The starting design is a 123-residue nanobody, modelled with all three of its CDR loops against a largely hydrophobic surface of a SWIM-type domain-containing protein from Thermogladius. All structures and effects on binding described here are computed, not measured.

Target sequence: MSTAGYCSARDSIRKVLEVSKTVGVVDEQALRRFVKVNVQGADLNTWVYMGPSGDYVIVPGVFCSCSDFTIRVVGRREKCYCKHLVEQVLSEKRGLYRVVDLGSFDEYVKILNEVFTQNLTSTLRKKLYTR

Starting nanobody: QVQLQESGGGLVQPGGSLRLSCAASGDGFIIILMGWYRQAPGHQRELVAVKFLGGGTIYTESVKGRFTISRDNARKMVYLQMNSLKPEDTAVYYCNAYVLRLRRGRLHLYEYWGQGTQVTVSS

The predicted pose of the binder on its target:
Amino acid sequence: MSTAGYCSARDSIRKVLEVSKTVGVVDEQALRRFVKVNVQGADLNTWVYMGPSGDYVIVPGVFCSCSDFTIRVVGRREKCYCKHLVEQVLSEKRGLYRVVDLGSFDEYVKILNEVFTQNLTSTLRKKLYTR
Amino acid sequence: QVQLQESGGGLVQPGGSLRLSCAASGDGFIIILMGWYRQAPGHQRELVAVKFLGGGTIYTESVKGRFTISRDNARKMVYLQMNSLKPEDTAVYYCNAYVLRLRRGRLHLYEYWGQGTQVTVSS
Repeated sequence: MSTAGYCSARDSIRKVLEVSKTVGVVDEQALRRFVKVNVQGADLNTWVYMGPSGDYVIVPGVFCSCSDFTIRVVGRREKCYCKHLVEQVLSEKRGLYRVVDLGSFDEYVKILNEVFTQNLTSTLRKKLYTR
Repeated sequence: QVQLQESGGGLVQPGGSLRLSCAASGDGFIIILMGWYRQAPGHQRELVAVKFLGGGTIYTESVKGRFTISRDNARKMVYLQMNSLKPEDTAVYYCNAYVLRLRRGRLHLYEYWGQGTQVTVSS
């Protein structure tokens, strides 16, 4: 697979940006659920959506680990994005996200494993809760 | 099934250069991370460099400015250009990847390692 999801990364980013400009009603509570994850000051272009139904790994404009993206974008190739990709753009634009800087790459991999095996990253949630 | 194959190791003088390559074979997967670790005799395996699907990179401090990681997503390749090599860079270099595969409607994360390629920097 040469690109993530159904569409090329370039096409997905463009489509997400177009949709984000036309969204009328925005749930600001949902926009506050985004966390940008850095490692030792390095920006890996990795975000996490920490939602009521689960935690999802997001690569802006390219990938989301949610079930809608997994089933309809990756599996069935019916569309290029999920709502979380659009919400990530809006969250970033409005400054409603939080930033976590992880101390090691091992910790980053642990978060990925938790999301993909458990749909919940207790490692990341603990870091945000104890601040 | 994903297999990782390294190439490009060898013997080089201090100050020299080598380019390591790693090819991922197979289909039906998304490579979310691809990179390099190294292990010298008597030492723990350590991260050298990793390149994330979204374009970000991490380098261990001792190689910053000397090593460059790159990816060719279409060919499923990762490369490590190693310049200004030092004796302390002598190690077995392992390709590593974290891969997503779609199975029965769900994405599963798998870790794969190559067999390793020897890099020797000898004065």

Residues are numbered sequentially along each chain, not by an antibody scheme. The nanobody's Leu33 (CDR1), Leu47 (framework) and Val50 (CDR2) gather around helical Phe105 of the target. CDR2 also lies along the target loop bearing Leu44 and Asn45, while CDR3 leucines cover target Phe63, Phe116 and their neighbours. Each design is made from, and compared with, the best so far, called the template.

From what the model says, arginine in place of Tyr98 likely diminishes binding greatly. This CDR3 tyrosine rests on target Val109. With arginine, no reliable pose emerges, so no new contacts can explain the loss. The template stands.

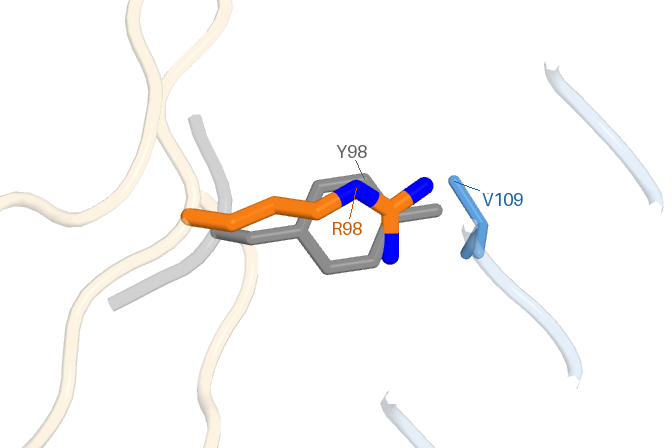
Arginine (orange) in place of Tyr98 (gray), with target Val109 (blue). Only one of the repeated predictions is pictured each time, with dashes for its possible hydrogen bonds; only those that persist from model to model count as bonds in the text.

Carrying tyrosine in place of Ile58, the modelled complex appears more stable than the template. In CDR2, isoleucine touches target Val39, Leu44 and Phe105. Tyrosine retains only Val39 but adds a hydrogen bond to target Gln40, suggesting that a ring with a polar tip suits this partly polar spot. This design becomes the template.

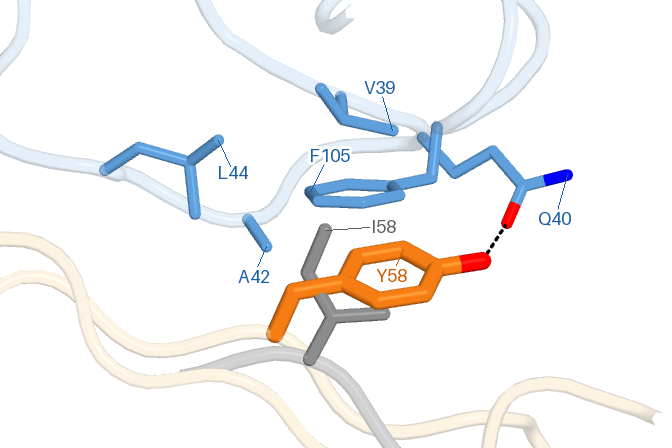
Tyrosine in place of Ile58, with target Val39, Gln40, Leu44 and Phe105.

Arginine in place of Gly56 is a large predicted loss for binding. The CDR2 glycine just grazes target Asp43, Leu44 and Asn45, and the edited nanobody finds no dependable pose. There may be too little room for a long side chain.

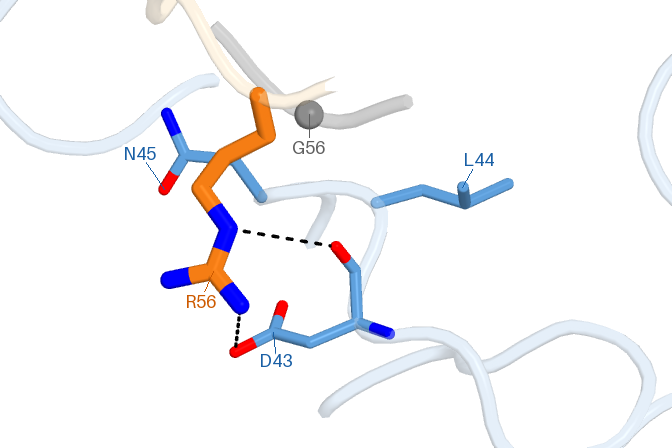
Arginine in place of Gly56, with target Asp43, Leu44 and Asn45.

According to the structural model, leucine in place of Gly54 sharply decreases binding. The glycine backbone hydrogen-bonds to target Asn45, whereas the leucine variant cannot be placed with confidence. That close approach of CDR2 may depend on glycine's small size or flexibility.

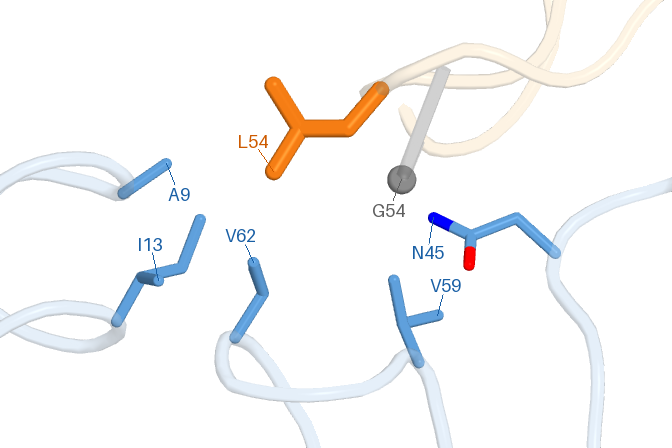
Leucine in place of Gly54, with target Asn45, Val59 and Val62.

The model indicates that isoleucine in place of Thr57 likely weakens binding. Both CDR2 side chains merely brush target Ala42, Asp43 and Leu44, so the contacts leave the decline unexplained. The template is unchanged.

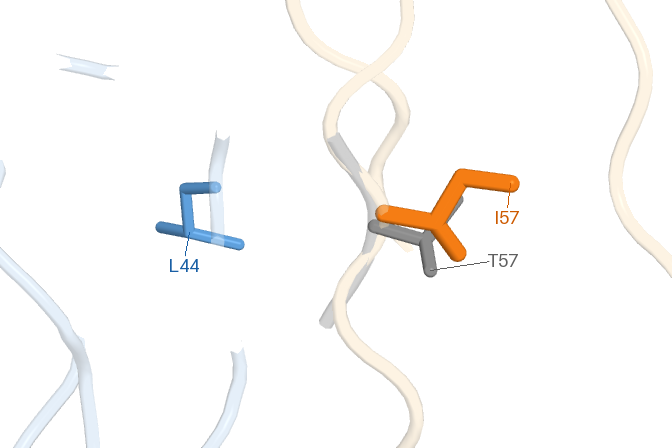
Isoleucine in place of Thr57, with target Leu44.

With tryptophan in place of Leu107, the predicted complex appears more stable than the template. The CDR3 leucine sits against target Phe63, Thr70 and Phe116. Tryptophan keeps these, reaches Ser65 and Val74, and hydrogen-bonds to Thr70. Its broad ring and polar NH plausibly suit this mixed patch, although nearby contacts shift and binder Leu33 leaves target Leu112. The edit is carried forward.

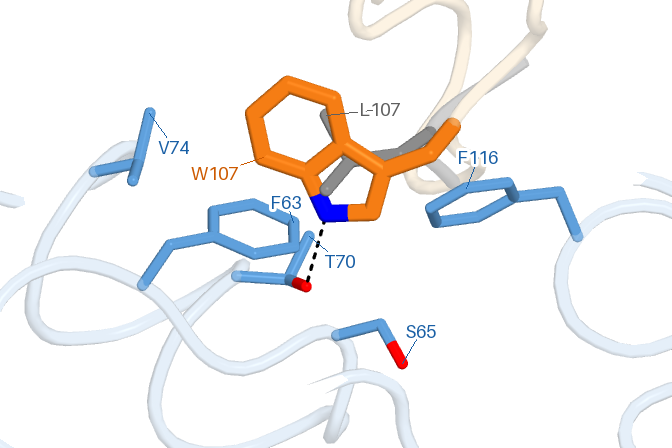
Tryptophan in place of Leu107, with target Phe63, Ser65, Thr70, Val74 and Phe116.

Lysine in place of Gly56 is a heavy loss for computed binding. Lysine packs against target Leu44 and Asn45, but the binder loses the Gly54 hydrogen bond, along with the contacts of Leu53 with target Val59 and of Leu33 with target Tyr108. As with arginine, added bulk probably displaces the loop.

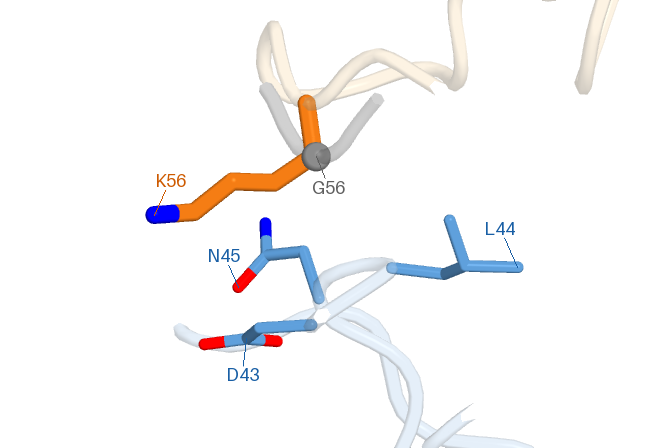
Lysine in place of Gly56, with target Asp43, Leu44 and Asn45.

In the structural model, valine in place of Ile30 together with isoleucine in place of Val50 decreases binding. The shorter CDR1 side chain loses its hold on target Phe63, while position 50 still meets target Phe105. The lost contact may matter, but the two edits cannot be separated.

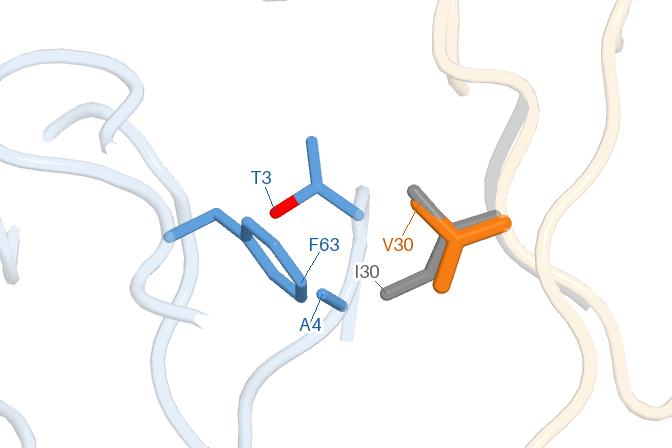
Valine in place of Ile30, with target Thr3, Ala4 and Phe63.

From what the model says, isoleucine in place of Leu53 with glutamine in place of Gly105 likely has little effect on binding. Position 53 in CDR2 keeps target Val59 but lets go of Val62. In CDR3, glutamine meets target Ile71, where glycine only skims Thr70. The changes may offset each other, and neither is kept.

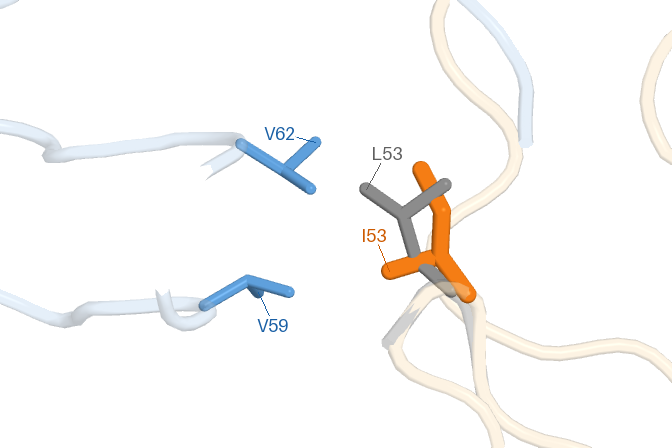
Isoleucine in place of Leu53, with target Val59 and Val62.

Carrying serine in place of Leu33 and valine in place of Tyr58, the modelled complex appears far less stable than the template. Leucine packs against target Phe105 and Tyr108, but serine scarcely reaches Phe105. Valine forfeits the bond to target Gln40 and firm contact with Val39. Either smaller side chain could leave a gap.

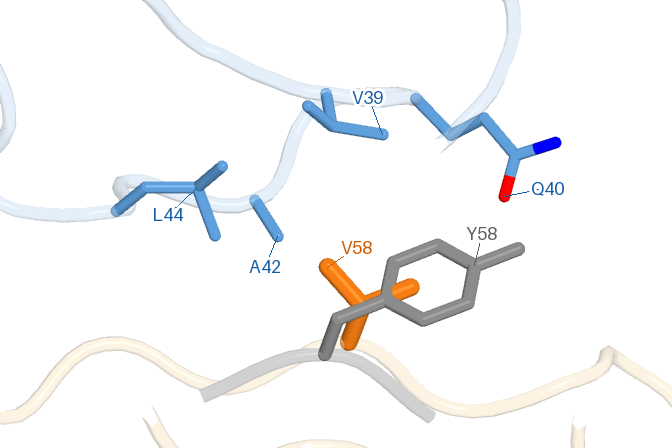
Valine in place of Tyr58, with target Val39, Gln40, Ala42 and Leu44.

Leucine in place of Gly105 with asparagine in place of Trp107 is a large predicted loss for binding. Leucine finds no lasting partner. Asparagine preserves the bond to target Thr70 but abandons Phe63, Ser65, Val74 and Phe116, and CDR2 contacts rearrange. Although the edits are not isolated, the hydrogen bond seems insufficient without the ring.

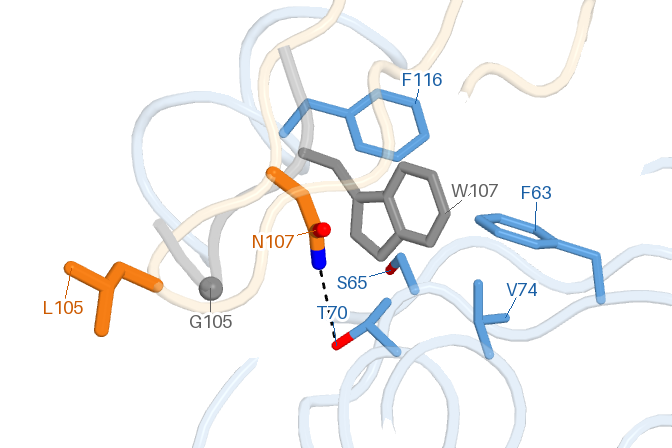
Asparagine in place of Trp107 and leucine in place of Gly105, with target Phe63, Thr70, Val74 and Phe116.

According to the structural model, tryptophan in place of Leu33 with valine in place of Thr57 greatly decreases binding. Tryptophan keeps target Tyr108 and gains Val109, but both it and binder Val50 lose target Phe105. Valine at 57 only grazes target Asp43. The large ring may disrupt the cluster around Phe105, though either edit could contribute.

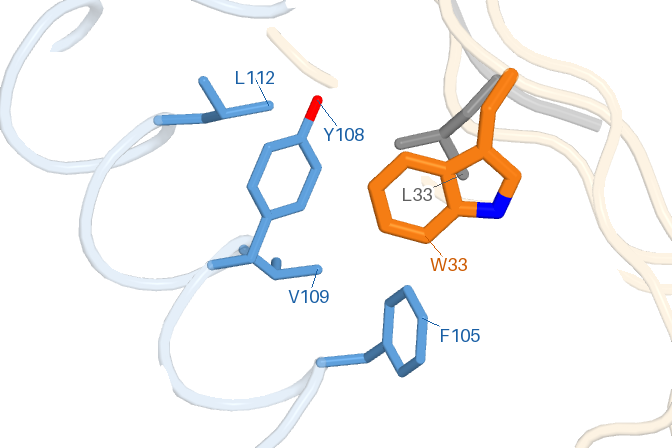
Tryptophan in place of Leu33, with target Phe105, Tyr108, Val109 and Leu112.

The model suggests that arginine in place of Tyr58 diminishes binding severely. Arginine still bonds to target Gln40 but no longer covers Val39. Binder Leu47 and Val50 also leave target Phe105, and new CDR3 contacts fail to compensate. Tyrosine's advantage therefore seems to need its ring as well as its hydroxyl.

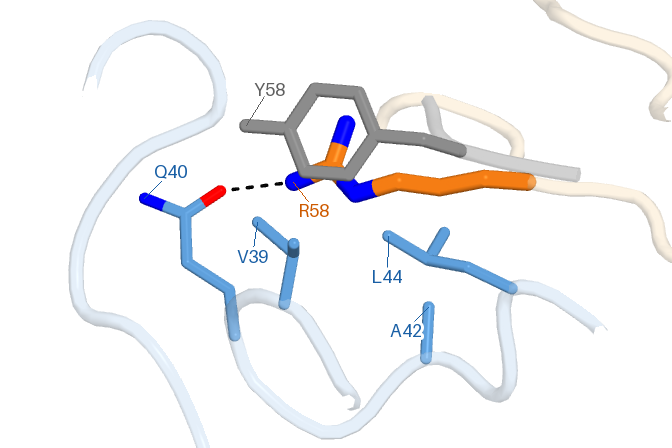
Arginine in place of Tyr58, with target Val39, Gln40, Ala42 and Leu44.

With methionine in place of Leu53 and alanine in place of Gly56, the computed complex appears much less stable than the template. Methionine trades target Val59 and Val62 for Phe63, and alanine presses on target Leu44. Even a methyl group may crowd position 56, but methionine could equally be responsible.

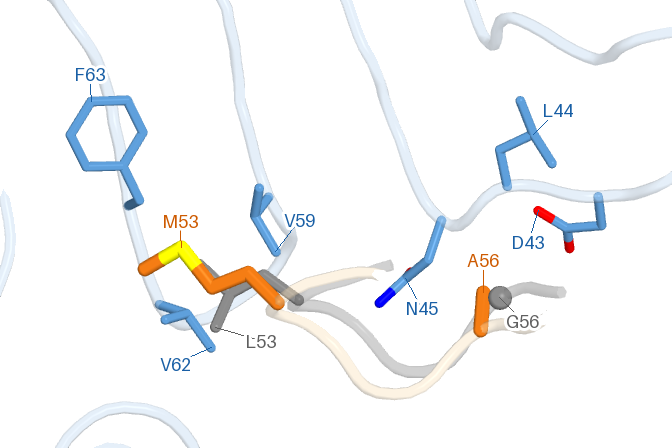
Methionine in place of Leu53 and alanine in place of Gly56, with target Leu44, Val59, Val62 and Phe63.

Phenylalanine in place of Gly54 with valine in place of Trp107 is a major loss for predicted binding. No trustworthy pose results. The pair adds bulk where the backbone meets target Asn45 and removes the ring spanning target Phe63 and Phe116, and either change might suffice.

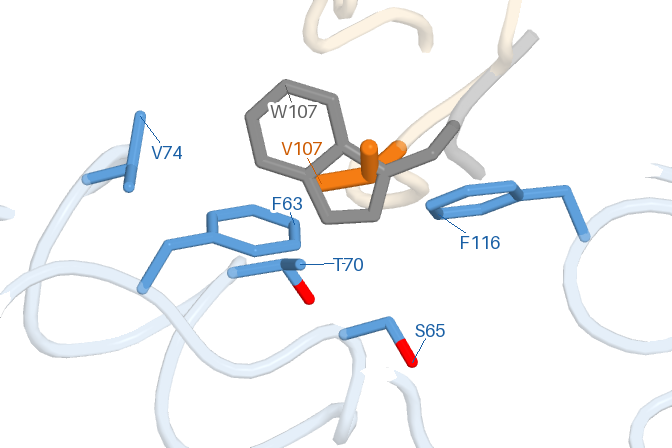
Valine in place of Trp107, with target Phe63, Ser65, Thr70, Val74 and Phe116.

According to the structural model, isoleucine in place of Thr57 together with arginine in place of Tyr98 increases binding. Isoleucine barely meets target Ala42, Asp43 and Leu44, like threonine, and arginine lies against target Val109, like tyrosine. Binder Leu33 loses target Tyr108. These contacts do not explain the gain. Each edit was unfavourable alone on an earlier template, so the pairing or the changed background may matter. Both enter the template.

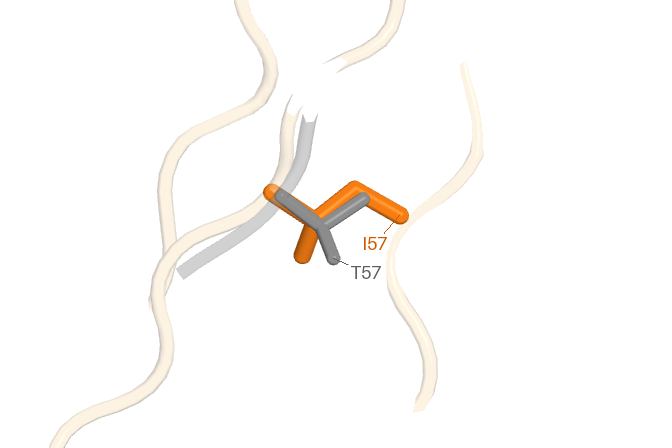
Isoleucine in place of Thr57, with no target residue near enough to be drawn.

From what the model says, phenylalanine in place of Ile32 likely leaves binding about the same. The CDR1 isoleucine hardly reaches target Val57, whereas the ring packs against it and against Val59 and Leu112. However, binder Ile30 loses target Phe63 and binder Leu109 loses target Asn113, perhaps cancelling the benefit. The edit is not retained.

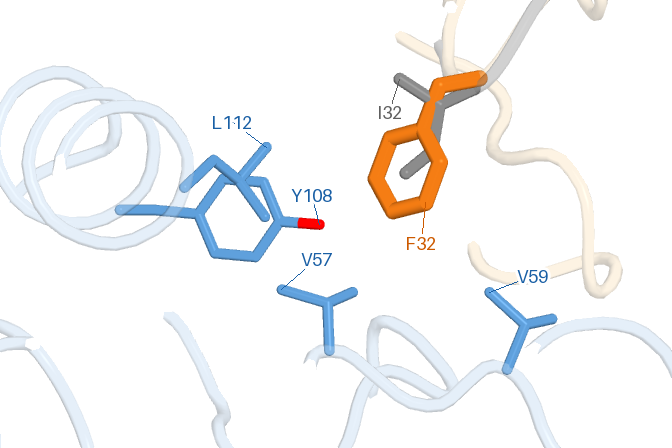
Phenylalanine in place of Ile32, with target Val57, Val59, Tyr108 and Leu112.

Carrying aspartate in place of Gly55, the modelled complex appears less stable than the template. This CDR2 glycine has no steady partner, and aspartate only brushes target Asn45. The bond from neighbouring Gly54 to Asn45 disappears, which may outweigh contacts gained by binder Tyr58 and Arg106. The template stands.

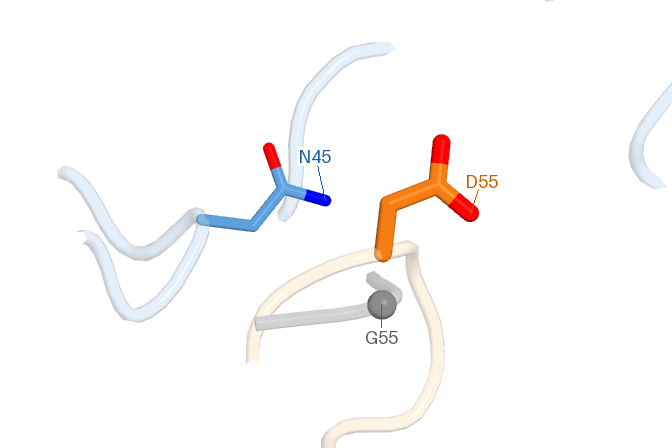
Aspartate in place of Gly55, with target Asn45.

The best design overall carries Ile57, Tyr58, Arg98 and Trp107. It has a confidently modelled interface and is predicted to bind far better than the starting design.

Final nanobody: QVQLQESGGGLVQPGGSLRLSCAASGDGFIIILMGWYRQAPGHQRELVAVKFLGGGIYYTESVKGRFTISRDNARKMVYLQMNSLKPEDTAVYYCNARVLRLRRGRWHLYEYWGQGTQVTVSS

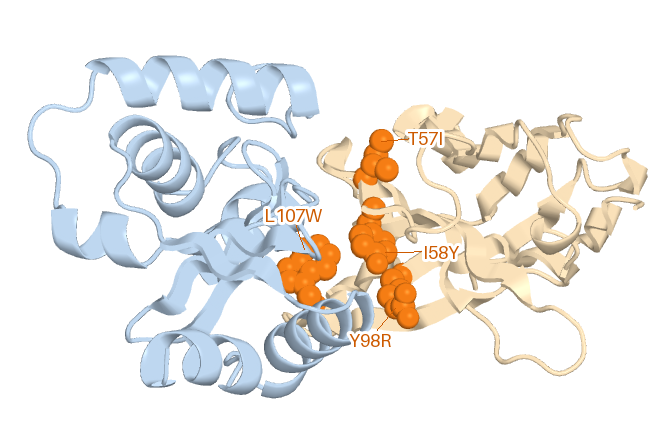
The final complex, with the target pale blue, the nanobody pale orange and side chains that differ from the start as orange spheres.

Against this target, the predictions favour a hydrophobic core flanked by aromatic residues that both pack and hydrogen-bond. Binder position 58 is best served by tyrosine, joining target Val39 and Gln40, and position 107 by tryptophan, spanning target Phe63 and Phe116 while bonding to Thr70. Binder Leu33, Leu47, Val50 and Phe52 enclose target Phe105, with medium-sized leucine apparently suiting position 33. Ile30, Leu53, Leu100, Leu102 and Leu109 supply further aliphatic packing. Ile57 and Arg98 are supported only as a pair in this background. The predictions argue against adding side chains to the binder's glycines at 54 to 56, beside target Asn45, and against keeping a hydrogen bond at 58 or 107 at the expense of the aromatic ring.